# Side-chain swaps in a minibinder for a flagellar brake protein

The target was a flagellar brake protein from Nitrospinaceae.

Target sequence: MKTVTKTGLYLTLGRKIHATIRGERYQVAIRGWMENEYIIVDYPHNQGKTIKVAPLTGCHLSYTSEGSFFDFKTLVLYALSQPVRLMVLEYPKSFTTYNLRKNNRQKTNYSFYFTREEDPPEVTQKGTIRDLSLSGALITHSAPLIKGKSIILTVNLSFGEVKDLQAQVRNIRKNPQSKSEPYVTGLEFVKPNREQDKVLRKFMESRMGDRRKTGRPR

Starting binder: MKLSKEFDKELDKMDKLAEEIKKGKGKSVKEYRKQAQKLIEKGPAELFKQIRKLIRNAKNKKNSEELKKEINNFMKKLIKKVRKLADLLEKLEQ

A model of the two together, with the target as the first chain:
Amino acid sequence: MKTVTKTGLYLTLGRKIHATIRGERYQVAIRGWMENEYIIVDYPHNQGKTIKVAPLTGCHLSYTSEGSFFDFKTLVLYALSQPVRLMVLEYPKSFTTYNLRKNNRQKTNYSFYFTREEDPPEVTQKGTIRDLSLSGALITHSAPLIKGKSIILTVNLSFGEVKDLQAQVRNIRKNPQSKSEPYVTGLEFVKPNREQDKVLRKFMESRMGDRRKTGRPR
Amino acid sequence: MKLSKEFDKELDKMDKLAEEIKKGKGKSVKEYRKQAQKLIEKGPAELFKQIRKLIRNAKNKKNSEELKKEINNFMKKLIKKVRKLADLLEKLEQ
Repeated sequence: MKTVTKTGLYLTLGRKIHATIRGERYQVAIRGWMENEYIIVDYPHNQGKTIKVAPLTGCHLSYTSEGSFFDFKTLVLYALSQPVRLMVLEYPKSFTTYNLRKNNRQKTNYSFYFTREEDPPEVTQKGTIRDLSLSGALITHSAPLIKGKSIILTVNLSFGEVKDLQAQVRNIRKNPQSKSEPYVTGLEFVKPNREQDKVLRKFMESRMGDRRKTGRPR
Repeated sequence: MKLSKEFDKELDKMDKLAEEIKKGKGKSVKEYRKQAQKLIEKGPAELFKQIRKLIRNAKNKKNSEELKKEINNFMKKLIKKVRKLADLLEKLEQ
């Protein structure tokens, strides 16, 4: 179950998040909240052993929810060990956030290779990725594409290779001013696998971090 | 309302400690922090005991919306006092 809060802080029941307490990182699940009042998470443990967290201890939360990254400092208000092991945190007054999802496009100039659905797999085509998101790309290329058909693309990005990613051809237009790559095509990625998504996500995070330098609470 | 009186008693203890911290006499920041932590640990435990009794009694009447509001009111009051203590301790550390 997920809920969009009025403050723009997205919280999701049962979502496992990272809480840093006294320099140690723990994974805890969100169990509830009251907007602008408190957040309830699991009491932290290390390999099944309960750690002791006193009231008034600082706590740093970082997590992804609804396609956005959230990062904030909060305070342990009190902790329950009975009847349920919970930790009550202060609802943050401010937080750092940035969007990791589909509406965030990063301009780029990576050369890439692709195969068309209609071609034998050994026949490759070359193009340039002009912008990139987690869900799609804008490319320029010389080989004709057909709207609705798929391509399989491979590109080396700064944090690794996106290999054999299926993408559906959406919009094609011509740029009459470009002789070498006259077609400009929008792509939608089709079910990126875990490794493909990991590389895309790392690339997007590195570009967002460089451009949106907000102070991160320590 | 019985829960309200016991709750007010625990909040009064927190207010009294807040006043002692404002004056800043006789104890170090570390001592005040330890005292605040002990008080916060005791107060919520007693309040949750009272809340469990309230939940058991309300089960026969089943007004869950009213019970949720009452619990939230207790939580809000407690959180306000804990935050005040935290702020005073931070100020004293400076």

All structures and effects described here were computed, not measured by experiment.

## Glu41 to Gln, Phe48 to Tyr, Arg83 to Gln

These swaps likely made the binder looser than the starting design, which remained the working design. On binder helix 2, Glu41 had rested against target Pro55, and Phe48 against target Tyr78 and Leu80. Arg83, on helix 3, had formed a salt bridge with target Glu90. The mutant had no reliable pose, and no single swap could be blamed.

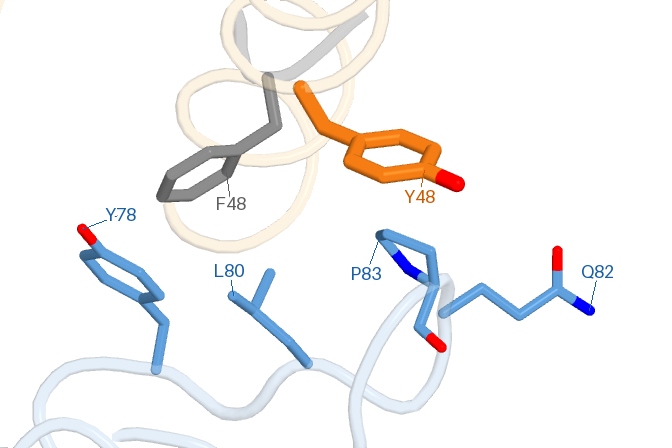
Phe48 to Tyr overlaid on the earlier pose near target Tyr78 and Leu80, with the old side chain gray, the new one orange and target residues blue. Dashes in these pictures mark polar contacts in a single prediction; some don't hold up in repeat predictions, and the text doesn't count them.

## Phe48 to Asp, Val82 to Ser, Arg83 to Gln

Predicted affinity fell for this mutant, which could not be placed with confidence. Binder Val82 had packed against Leu77 on a target strand. Polar serine may have suited that leucine poorly, but the mutant also gave up the ring at 48 and the charge at 83.

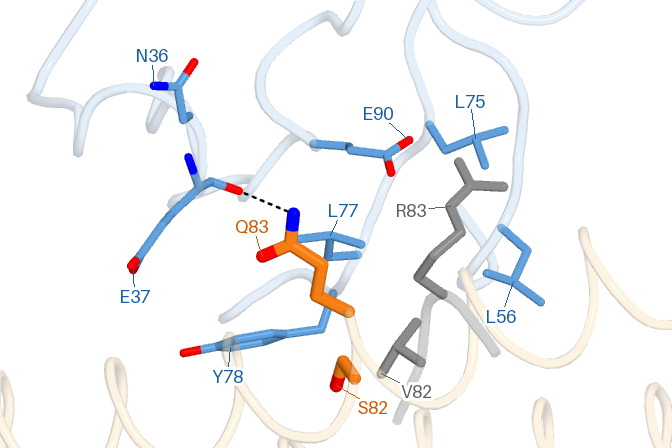
Arg83 to Gln and Val82 to Ser near target Leu77 and Glu90.

## Phe48 to Tyr, Lys76 to Ala, Leu89 to Ser

Following these swaps, the modelled complex showed impaired binding and an uncertain pose. On binder helix 3, Lys76 had lain against target Glu37, while Leu89 had only grazed target Leu56. Removing a positive charge beside a glutamate was one possible cost.

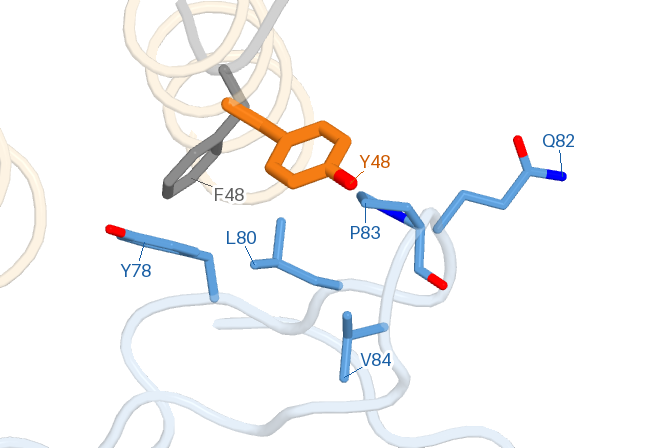
Phe48 to Tyr overlaid on the earlier pose near target Tyr78, Leu80 and Gln82.

## Lys76 to Arg, Leu78 to Ile, Leu89 to Lys

According to the model, these swaps likely diminished binding, and no dependable pose emerged. The first two preserved the chemistry facing target Glu37 and Tyr78. Lysine at 89 was the sharper departure, replacing a hydrophobic residue with a charged one, though its effect was not isolated.

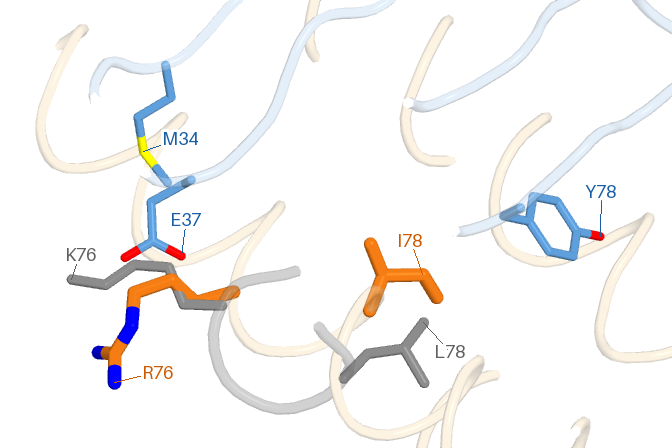
Lys76 to Arg and Leu78 to Ile near target Glu37 and Tyr78.

## Arg83 to Tyr

This mutant was predicted to underperform the working design, and its placement was unresolved. Neutral tyrosine could not reproduce the salt bridge to target Glu90, suggesting that the charge pair helped hold helix 3 in place.

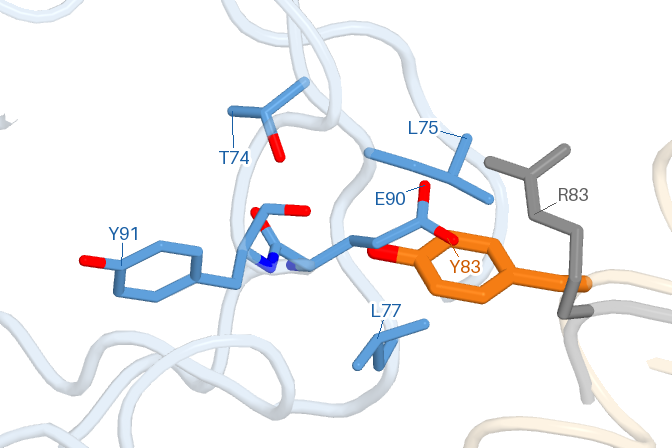
Arg83 to Tyr overlaid on the earlier pose near target Leu75, Leu77 and Glu90.

## Leu78 to Ile

In the model, this swap made the binder neither appreciably tighter nor looser, and it was not kept. Isoleucine packed against target Tyr78 as leucine had, so the ring apparently accepted either branched hydrocarbon.

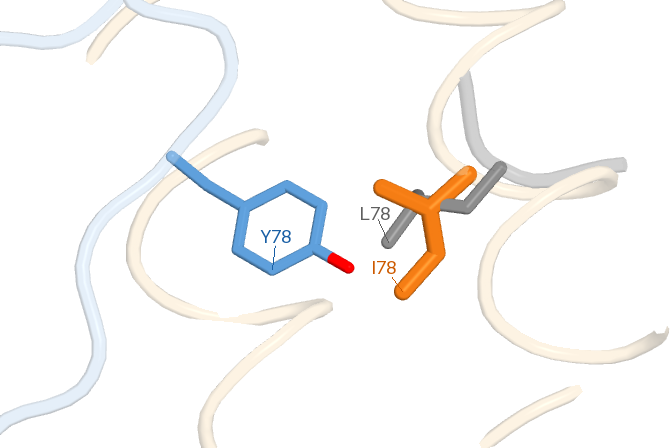
Leu78 to Ile beside target Tyr78.

## Phe48 to Glu

Predicted affinity rose sharply, and this mutant became the working design. Phenylalanine had lain against target Tyr78 and Leu80. Glutamate left Tyr78, packed against Leu80 and Gln82, and hydrogen-bonded to the backbone of the target loop at Ser81 and Gln82. Its carboxylate could accept bonds from backbone amides, which probably anchored the loop as a phenyl ring could not.

Contacts also appeared elsewhere. Binder Pro44 met target Ala79, binder Leu47 met target Tyr78, and the backbone of binder Met75 hydrogen-bonded to that tyrosine.

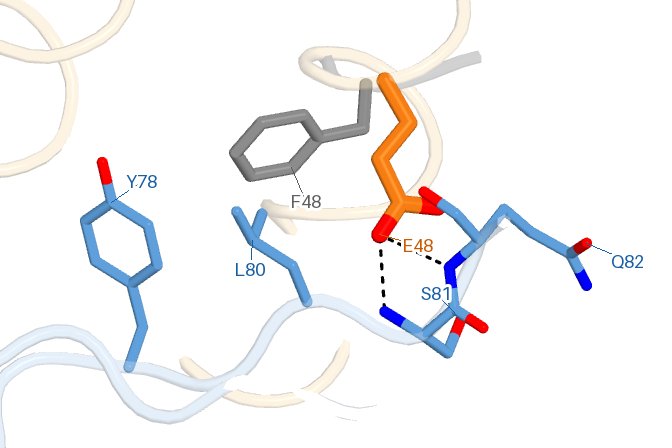
Phe48 to Glu among target Tyr78, Leu80, Ser81 and Gln82.

## Glu48 to Asp

After this swap, predicted binding was severely impaired. Aspartate only brushed target Leu80 and Gln82, and the hydrogen bonds to the loop disappeared. With the same charge but one methylene fewer, it apparently fell short in this pose.

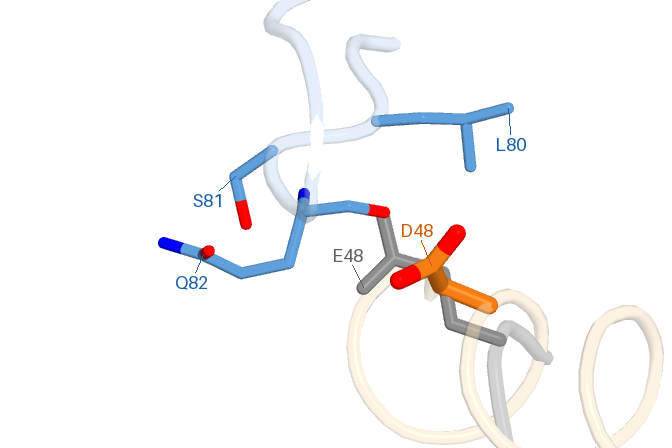
Glu48 to Asp near target Leu80, Ser81 and Gln82.

## Pro44 to Phe

The model indicated that this swap greatly diminished binding, leaving no credible pose. Proline, on binder helix 2, had fitted against target Tyr78 and Ala79. A bulky ring may have crowded that strand, or the helix may have relied on proline for its local shape.

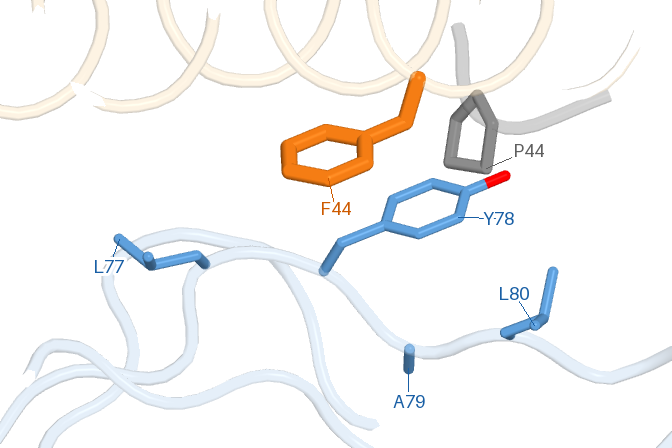
Pro44 to Phe near target Tyr78 and Ala79.

## Lys76 to Thr, Ile79 to Val, Arg83 to His

This mutant's computed binding fell far behind the working design's, and its pose was uncertain. Binder Lys76 and Arg83 had formed salt bridges with target Glu37 and Glu90, while Ile79 had packed against target Tyr38, Leu77 and Tyr78. The shorter replacements probably compromised charge pairing and packing together.

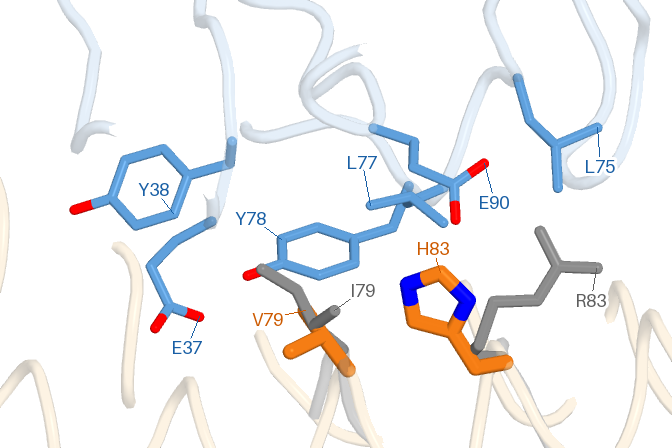
Ile79 to Val and Arg83 to His overlaid on the earlier pose near target Tyr38, Leu77 and Glu90.

## Arg52 to Lys, Asn72 to Ser, Leu89 to His

These swaps likely made a much looser binder, with no settled placement. Binder Asn72 had packed against target Met34, while Arg52 and Leu89 had merely skimmed target Gln82 and Leu56, respectively. Such modest contacts did not explain so large a loss.

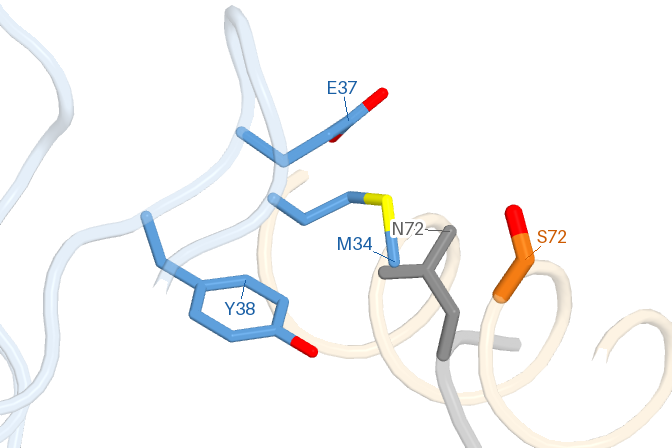
Asn72 to Ser overlaid on the earlier pose near target Met34, Glu37 and Tyr38.

## Glu48 to Asp, Met75 to Gln, Ala86 to Gly

For this mutant, predicted affinity fell steeply. The pose shifted, and this time Asp48 did hydrogen-bond to target Ser81 and Gln82. However, binder Pro44, Lys76 and Arg83 lost their packing against target Ala79, Glu37 and Glu90, respectively.

Binder Met75 had nestled among target Tyr38, Tyr78, Leu80 and Val88, whereas polar glutamine made only glancing contacts. Gly86, like the alanine before it, hardly met the target. Reaching the loop evidently did not compensate for weaker packing elsewhere.

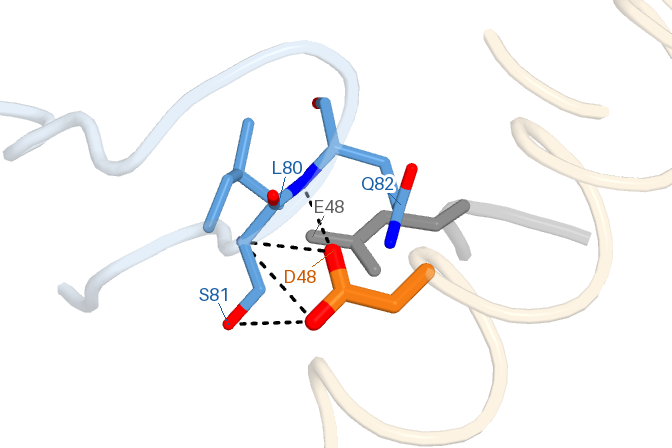
Glu48 to Asp beside target Leu80, Ser81 and Gln82.

## Ala36 to Glu, Met75 to Arg, Leu78 to Ser

With these swaps, the modelled complex showed greatly impaired binding and no trustworthy pose. Binder Ala36 had lightly touched target Leu56, and Met75 and Leu78 had both packed against target Tyr78. Each swap put a charged or polar group by a largely hydrophobic surface, a plausible shared cause.

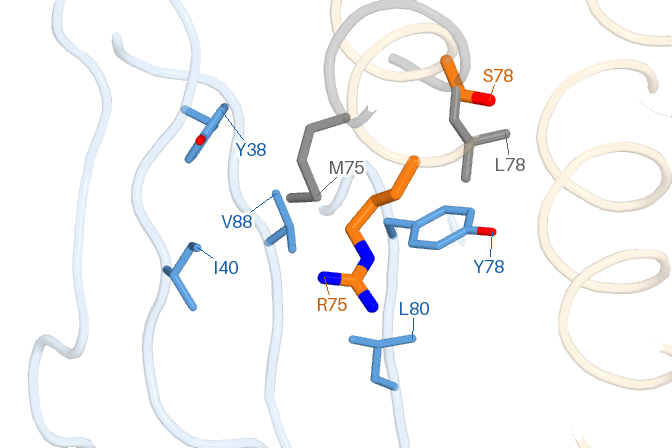
Met75 to Arg and Leu78 to Ser near target Tyr38, Tyr78, Leu80 and Val88.

## Arg83 to Lys

From the model, this swap likely diminished binding. Lysine retained both the packing and the salt bridge with target Glu90, so the contacts offered no clear explanation. Arginine's broad guanidinium group may have paired better with the carboxylate.

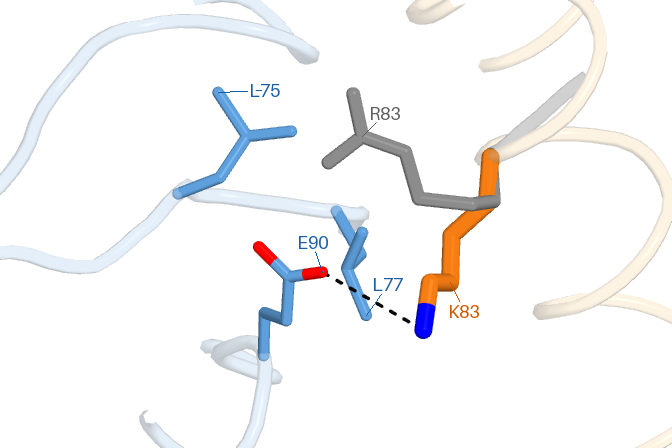
Arg83 to Lys beside target Glu90.

## Asp8 to Lys, Arg33 to Leu, Lys76 to Arg

This mutant was predicted to outperform the working design, and it took its place. On binder helix 2, Leu33 packed against target Leu56, which arginine had scarcely reached. Arg76 preserved the salt bridge to target Glu37, and position 8, on helix 1, had no lasting target contact before or after. The new leucine pairing was a plausible contributor, but no swap was tested alone.

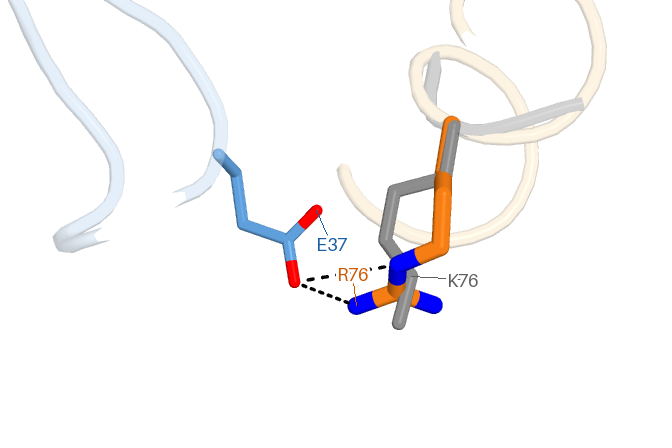
Lys76 to Arg beside target Glu37.

## The final design

The best design carried Asp8 to Lys, Arg33 to Leu, Phe48 to Glu and Lys76 to Arg. It had a confidently modelled interface and was predicted to bind far better than the starting design.

Final binder: MKLSKEFKKELDKMDKLAEEIKKGKGKSVKEYLKQAQKLIEKGPAELEKQIRKLIRNAKNKKNSEELKKEINNFMRKLIKKVRKLADLLEKLEQ

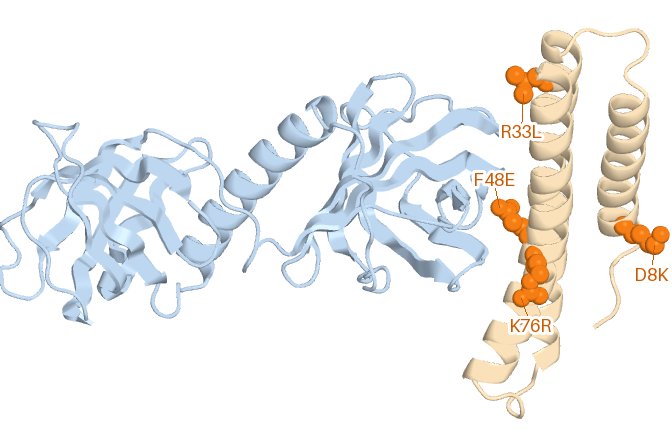
The final complex, with the target pale blue, the binder pale orange and side chains changed from the start shown as orange spheres.

## What the target asked of a binder

On binder helix 2, the predictions favored glutamate at 48, long enough to hydrogen-bond to the target's Ser81–Gln82 loop, and compact proline at 44. Binder Leu33, Gln37, Ile40 and Glu41 covered the target loop and strand around Pro55 and Leu56, though none was tested singly.

On helix 3, they favored hydrophobic side chains at 75, 78, 79 and 82 against the patch formed by target Tyr38, Leu77 and Tyr78, with leucine or isoleucine serving at 78. Positive residues flanked this patch: lysine or arginine at 76 for target Glu37, and preferably arginine at 83 for target Glu90.

The predictions argued against aspartate at 48, phenylalanine at 44 and replacing Arg83. On evidence from combined swaps only, they also disfavored polar groups in the hydrophobic patch or in place of binder Leu89.